The target is a pentapeptide repeat-containing protein.

Target sequence: MIELKEAGVNRSGKMTYHGVLHRLRVEGIDFSGLALDNFHVADVVLRNCDFSRAKVEVFSPGRPHFPCEFIDCSFDRVNFRQVFGLPNRFVGCSFKGARLSRWKLEETDLVDCDFDGATLRQVIVWGSMEERETPTRPARSWVNEIRGNDFSGARFIDSDFRCGVDLTLQKLPVGPDYIYAEDVPAALARGEEVLEGLDPADRKRAAFLLRMIQDELDNGQKQLFFARFRDHSDSMWFPMREAMNQE

Starting minibinder sequence: GISREPKKLIELLKRLLTIAKEKISDYEYYPYLLEEDEGGIEKYKNYYKYFKILLHIFQDFQLGGEVTEKEFKQIEEAAKYLIEQGLLKESQV

The predicted pose of the binder on its target:
């Protein structure tokens, strides 16, 4: 059964969703080029749907107890300005050439997805989270299934993997702007040996880089993937990368 | 307080969350930016926490859901925090 609410047509004749999609089970729908102010959905399963080139101001799939699942969908060349939805599951989806911004993947599975040519800006891929109780909220935890994803052609800008993502189950980009290591304590030790050779400003910035990596290791991130920050000078970055990167 | 126009409140919360997400990222990656912001990163982490809770509650309400007793307490906790931060006045609750 398909139930659509608040669907419309924008000034260019394209379908728009200005409201809520709820309890949709659809297959093979062409949403390509769709302009969405707010894609707010709950309890939705979409299979083989085409969202390519959609422009979405706010992508809000999923709510507690009303998850969304996207199976074999294309998000090629989408522009997601921000994402607020959870819980979600993406299986076999394509994000080729997508622009993905401000997405904290809490309670979100990514399985067998393709990010070739995608740009991830301020995106955090979480493995798990344990949230302590507050006076008004009980303790809770969640574990994301993140595996089989091809990020090898993606660009990471102020974006990372945290809290137990198994990076051996992903294809990651390789190049001069990235550090990868599976023995993080050894990589940290090699990075610390470089500090003494750096000038004071570079040493301070490199020390911060090492503290970030140590903090993530302490939080359960067992492999290191680090994308160069925009303010990392060549004189700091390349010596650190040469020491820490595992070929 | 809960607005009688939940659609406008939801849009405001989305914008506030966007700002909080941007600030948290900026401060985690570029901590020297904190020198210009007395609130620090913890302020924006709390904003993100409370604005996200409120957003989800009001979005569920917009879907026809009811606000549970636990969710009402979360709204009260969020309102208390925002009043303490000077972002909301007690007369607006």
């Amino acid at each position: 059964m398909i139930e659509l609410k608040e669907a419309g047509v924008n000034r260019s004749g394209k379908m728009t969703y200005h409201g809520v999609l709820h309890r949709l089970r659809v297959e093979g729908i062409d949403f390509s080029g769709l302009a969405l102010d707010n894609f707010h959905v709950a309890d939705v399963v979409l299979r083989n749907c085409d969202f390519s080139r959609a422009k979405v101001e706010v992508f809000s799939p999923g709510r507690p107890h009303f998850p969304c699942e996207f199976i074999d969908c294309s998000f090629d060349r989408v522009n997601f300005r921000q994402v607020f939805g959870l819980p979600n599951r993406f299986v076999g989806c394509s994000f080729k050439g997508a622009r993905l911004s401000r997405w904290k993947l809490e309670e979100t599975d990514l399985v067998d997805c393709d990010f070739d040519g995608a740009t991830l800006r301020q995106v955090i891929v979480w493995g798990s989270m344990e949230e302590r109780e507050t006076p008004t909220r009980p303790a809770r935890s969640w574990v994301n299934e993140i595996r089989g994803n091809d990020f090898s052609g993606a660009r990471f800008i102020d974006s990372d993997f945290r809290c137990g993502v198994d990076l051996t189950l992903q294809k990651l980009p390789v190049g001069p702007d990235y550090i990868y290591a599976e023995d993080v304590p050894a990589a940290l030790a090699r990075g610390e040996e470089v500090l003494e050779g750096l000038d004071p400003a570079d040493r301070k910035r490199a020390a911060f880089l090492l503290r970030m990596i140590q903090d993530e290791l302490d939080n359960g991130q067992k492999q290191l993937f680090f994308a160069r920050f925009r303010d990392h000078s060549d004189s700091m970055w390349f010596p650190m990368r040469e020491a820490m990167n595992q070929e | 307080g809960i607005s009688r126009e939940p659609k406008k409140l939801i849009e405001l919360l989305k914008r506030l969350l966007t700002i909080a997400k941007e600030k948290i990222s900026d401060y985690e990656y570029y901590p020297y930016l904190l020198e210009e912001d007395e609130g620090g990163i913890e302020k924006y982490k709390n904003y993100y926490k409370y604005f996200k809770i409120l957003l989800h509650i009001f979005q569920d309400f917009q879907l026809g859901g009811e606000v549970t007793e636990k969710e009402f307490k979360q709204i009260e906790e969020a309102a208390k925090y925002l009043i303490e931060q000077g972002l909301l006045k007690e007369s607006q609750v």

All structures and binding outcomes described here are computed predictions rather than measurements.

## Variant 1: K14→D/Q62→F

Binding-wise, K14→D/Q62→F is predicted to be impaired relative to the template, meaning the best design so far, here the starting binder. Binder K14 hydrogen-bonds to target N38 and rests against V58 and F84, while binder Q62 has no steady partner. The variant cannot be placed reliably on the target. A short aspartate may lack the lysine's reach, but either mutation could be responsible.

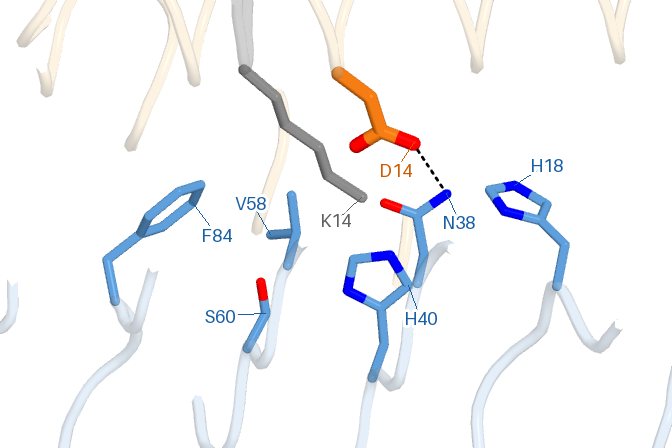
K14→D, with the old side chain in gray, the new one in orange and target residues, including N38, V58 and F84, in blue. These views use one predicted model apiece and draw its polar contacts as dashes; only those that persist from model to model count as bonds in the text.

## Variant 2: L63→E

The modeled complex suggests that L63→E, versus the template, loosens binding. Binder L63 lies against target V20, and the glutamate version has no trustworthy pose. In this template, the mutation may give up a hydrophobic contact without adequate compensation.

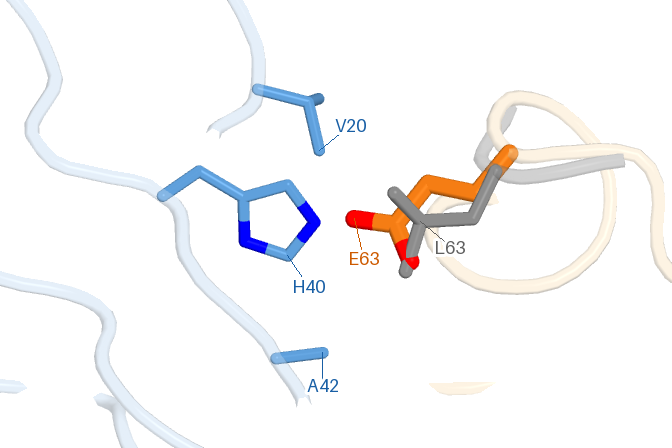
L63→E overlaid on the template's pose, near target V20, H40 and A42.

## Variant 3: D60→E

Introducing D60→E into the binder lowers its predicted affinity. Binder D60 forms a salt bridge with target R63. Glutamate keeps the charge and adds one methylene group, so side-chain length may matter here, although the variant's placement is too uncertain to show how.

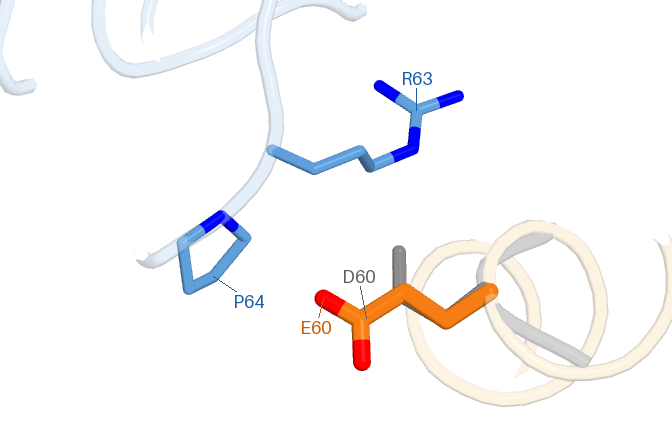
D60→E overlaid on the template's pose, beside target R63 and P64.

## Variant 4: E22→I/Y29→I

The expected effect of E22→I/Y29→I is weaker binding. Binder E22 pairs with target R102, and binder Y29 hydrogen-bonds to target D160 and the backbone of D158 and S159. Isoleucine side chains can supply none of these polar interactions, but no dependable pose emerges, and the two effects cannot be separated.

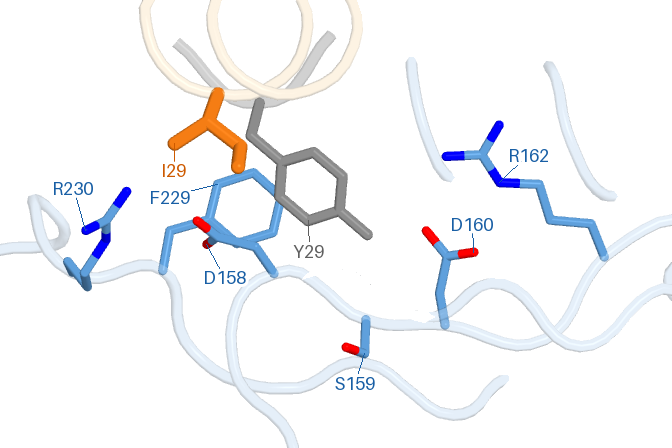
Y29→I overlaid on the template's pose, among target D158, S159, D160 and F229.

## Variant 5: Y32→N/Q59→N

Per the model, Y32→N/Q59→N probably impairs recognition of the target. Binder Y32 hydrogen-bonds to target D231, and binder Q59 leans on target H40. Both replacements are shorter and might fall short of these partners, though their positions remain unresolved.

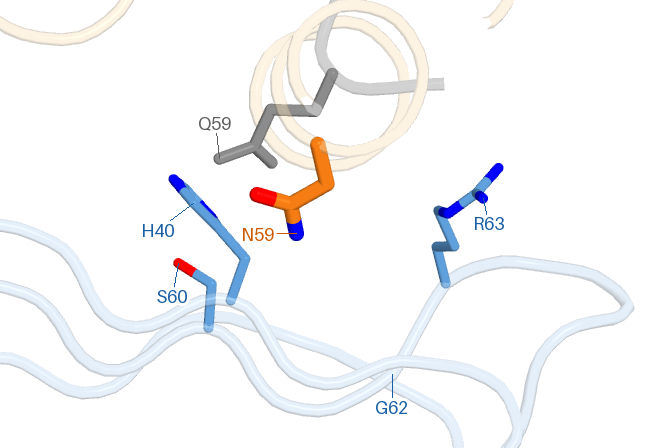
Q59→N near target H40, S60, G62 and R63.

## Variant 6: H56→S

In terms of predicted binding, the H56→S variant is impaired. Binder H56 sits against target R63 and L86. The model finds no convincing arrangement with serine, which is plausibly too small to cover the same surface as the ring.

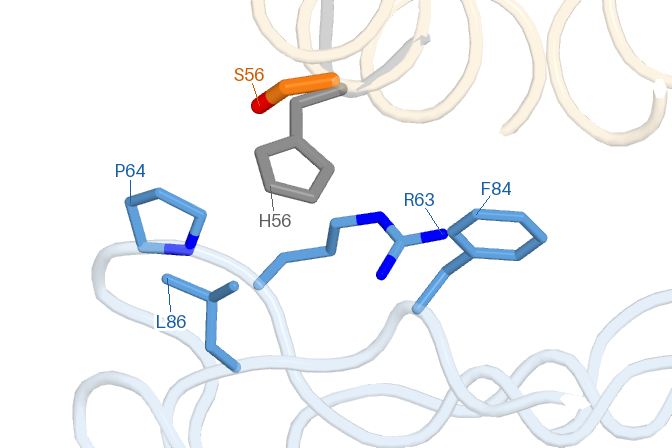
H56→S overlaid on the template's pose, near target R63, F84 and L86.

## Variant 7: L17→W/Y29→Q

Modeling suggests that L17→W/Y29→Q binds more loosely than the template. Binder L17 touches target F84, and the ring of binder Y29 lies on target D158 and F229. Tryptophan might crowd F84, or glutamine might fit its site poorly. Without a reliable pose, both explanations stay open.

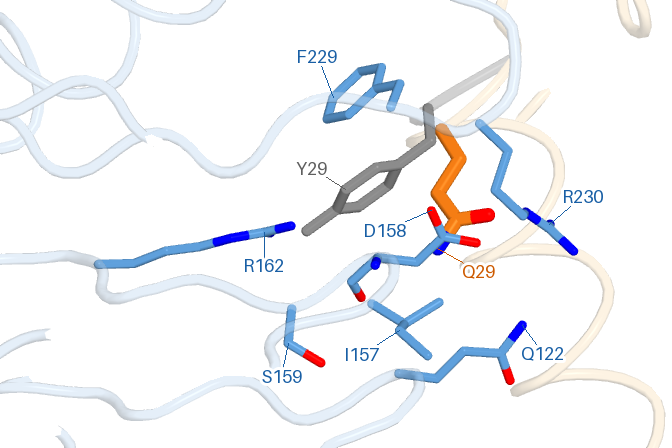
Y29→Q overlaid on the template's pose, near target Q122, D158 and F229.

## Variant 8: E28→N/K73→A

Introducing E28→N/K73→A lowers the computed affinity, so the starting binder remains the template. Binder E28 makes a salt bridge with target R162, whereas binder K73 only grazes target T136. Neutral asparagine cannot keep that bridge, but the variant's pose is uncertain and neither mutation is tested alone.

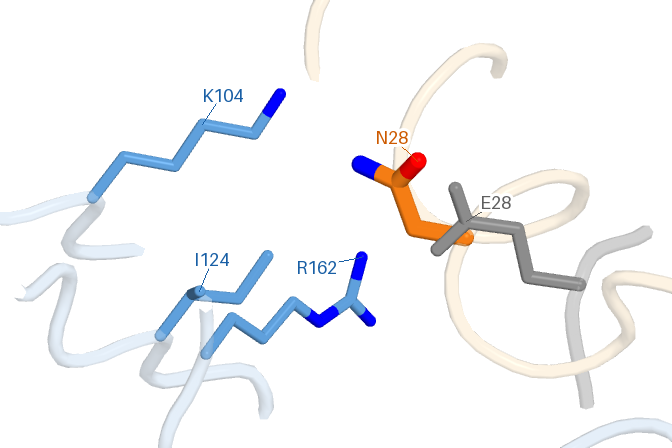
E28→N near target K104, I124 and R162.

## Variant 9: Y29→T

The predicted effect of Y29→T is that binding gets stronger, and this variant becomes the template. Threonine gives up the tyrosine's hydrogen bonds but stays against target D158, and the binder shifts. Binder D26 gains a salt bridge to target R102 and a hydrogen bond to Q122, while binder S25 moves from target Q122 to R102. The bridge between binder E28 and target R162 is lost.

The small side chain may let the first helix seat better as a whole, which would explain why removing a well-connected residue pays off.

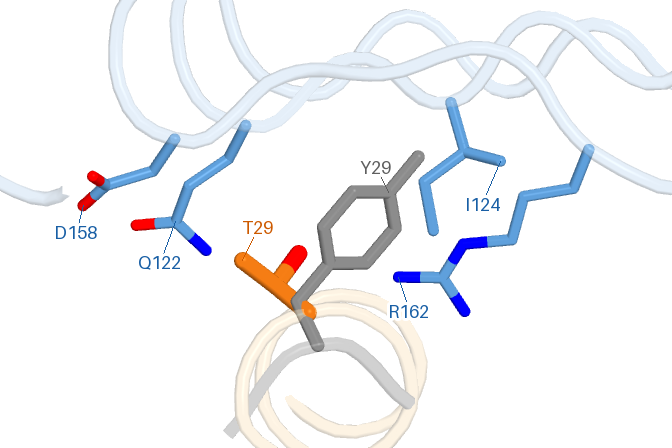
Y29→T near target Q122, I124, D158 and R162, with the earlier binder overlaid on the variant's pose.

## Variant 10: I10→D/K52→E

Per the model, I10→D/K52→E probably enhances recognition by a large margin, and both mutations are carried forward. Neither original residue has a steady contact in the current template. After another shift in pose, binder E52 forms a salt bridge with target R137 and a hydrogen bond with T136. Binder K14 now pairs with target D37, and binder F51 settles on target F84.

An acid facing R137 is an appealing explanation, particularly as binder D10 lands near the like charge of target D37. Still, the gain can be assigned only to the pair.

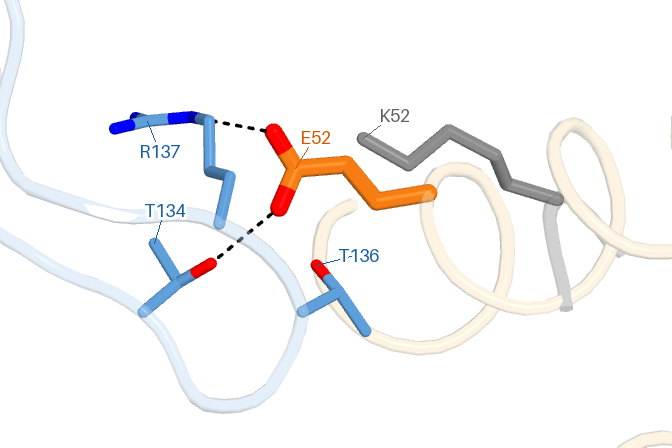
K52→E near target T134, T136 and R137, with the earlier binder overlaid on the variant's pose.

## Variant 11: T29→Y/Q62→N

Binding-wise, T29→Y/Q62→N is predicted to be severely impaired. Where binder T29 touches target Q122 and D158, tyrosine adds hydrogen bonds to the target backbone from Q122 to I124. Binder N62 keeps the glutamine's hydrogen bond to target N38 but not its backbone bond to H18. The bonds from binder S25 to target Q122 and from binder F61 to target R11 also disappear. Extra contacts at one site apparently fail to offset the costs of the pair.

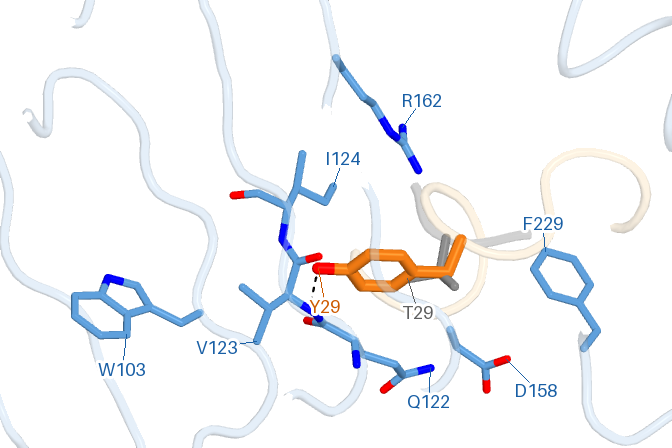
T29→Y among target Q122, V123, I124 and D158.

## Variant 12: Q62→S/L63→D

The modeled complex suggests that Q62→S/L63→D leaves binding about the same, so the template stays. Binder position 62 exchanges hydrogen bonds with target H18 and N38 for one with H40. Binder position 63 leaves target H18, G19 and H40 for a hydrogen bond to H22 and a salt bridge to R63. Binder D60 loses its own bridge to that arginine, so gains and losses may simply cancel.

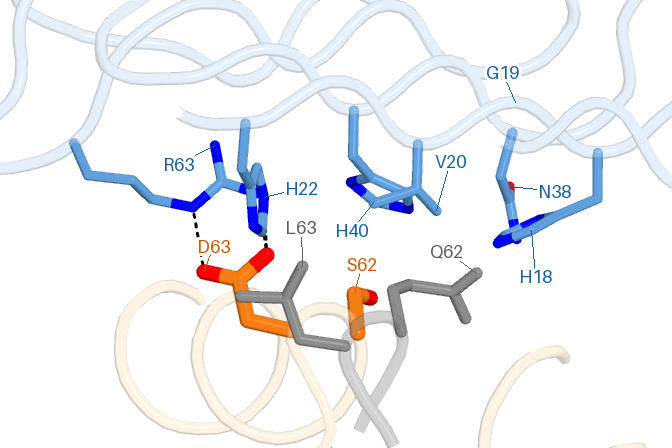
Q62→S/L63→D near target H18, H22, N38, H40 and R63.

## Variant 13: F61→N

Introducing F61→N sharply lowers the predicted affinity. Binder F61 lies against target R11 and hydrogen-bonds to it through the backbone, whereas asparagine makes no lasting contact. The pose shifts, separating binder F51 from target F84 and breaking the bridge from binder E52 to target R137. Although other contacts form, the result suggests that the ring helps position the whole third helix.

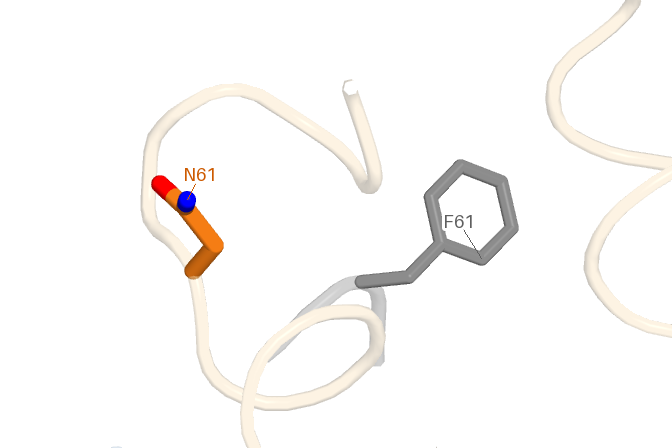
F61→N, with the earlier binder overlaid on the variant's pose and no target residue close enough to draw.

## Variant 14: Q62→L/L63→E

The expected effect of Q62→L/L63→E is stronger binding, and the variant becomes the template. Binder L62 drops the glutamine's hydrogen bonds and nestles against target N38 and H40. Binder E63 leaves the leucine's contacts with target H18 and G19, touches V20, hydrogen-bonds to H40 and forms a salt bridge with R63. Unlike in variant 12, binder D60 keeps its bridge as well.

L63→E alone weakens predicted binding in variant 2. The neighboring leucine, the intervening changes in pose, or both may account for the difference, so a rejected mutation can be worth retesting in a new background.

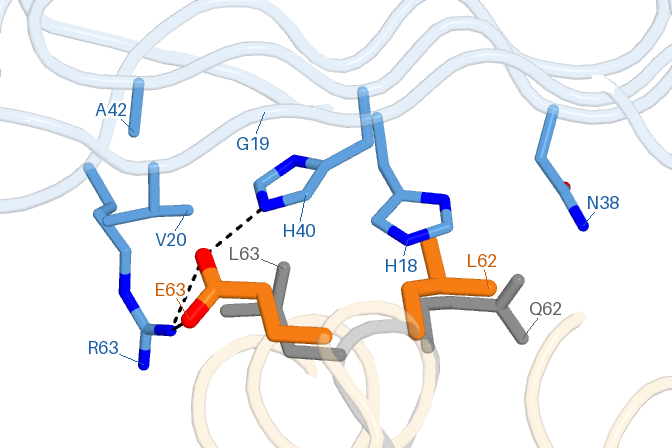
Q62→L/L63→E among target V20, N38, H40 and R63.

## Variant 15: F51→Y/E63→P

Per the model, F51→Y/E63→P probably impairs recognition. Binder Y51 stays on target F84 but loses the contact with K104. Binder P63 touches only target H18, forfeiting the glutamate's bonds to H40 and R63, and the hydrogen bonds from binder H56 to target R63 and binder Q59 to target S60 also go. Proline may disturb this end of the helix, though the tyrosine could contribute too.

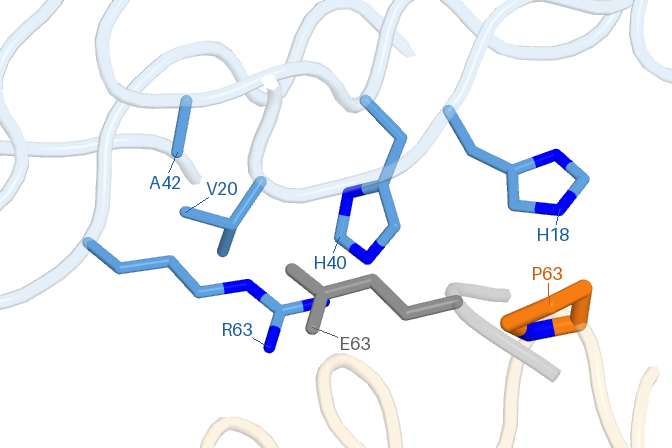
E63→P near target H18, V20, H40 and R63.

## Variant 16: E36→I

In terms of predicted binding, the E36→I variant is essentially unchanged, and the mutation is not kept. Binder E36 merely brushes target K204, while isoleucine finds a hydrophobic partner in target F208. Meanwhile, binder K21 and F51 lose contact with target K104, and K21 loses its hydrogen bond to target Q82, which may offset the gain.

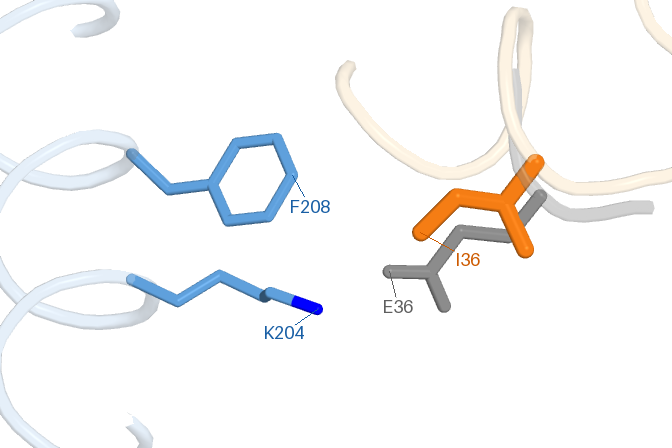
E36→I near target K204 and F208.

## The final design

Variant 14 is the best design overall. It carries I10→D/Y29→T/K52→E/Q62→L/L63→E, has a confidently modeled interface and is predicted to bind far better than the start.

Final sequence: GISREPKKLDELLKRLLTIAKEKISDYETYPYLLEEDEGGIEKYKNYYKYFEILLHIFQDFLEGGEVTEKEFKQIEEAAKYLIEQGLLKESQV

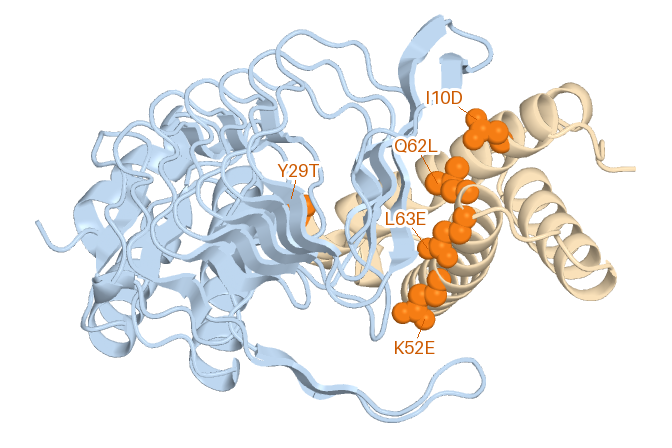
The final complex, with the target in pale blue, the binder in pale orange and side chains that differ from the start as orange spheres.

## What this target wants from a binder

The predictions favor a nonpolar cluster around target F84, supplied by binder L17, F51, L55 and the long side chain of K21. Around it, they favor acids facing the target's arginines: binder E22 and D26 at R102, E52 at R137, E35 at R211, and D60 and E63 at R63. Binder K14 provides the opposite charge for target D37, while binder Y30, P31 and Y32 cover target F229 and F208. Several of these roles rest on modeled contacts alone.

Single mutations support threonine over tyrosine at binder position 29, histidine over serine at 56, aspartate over glutamate at 60 and, strongly, phenylalanine over asparagine at 61, although F61 shows no steady contact in the final model. D10 with E52, and L62 with E63, are supported only as pairs.

The predictions disfavor variants that put proline at 63 or tryptophan at 17, or that remove the native charge at 14 or 22, though each carries a second mutation. They also caution against adding contacts for their own sake, since a local gain on this target often comes with a loss elsewhere.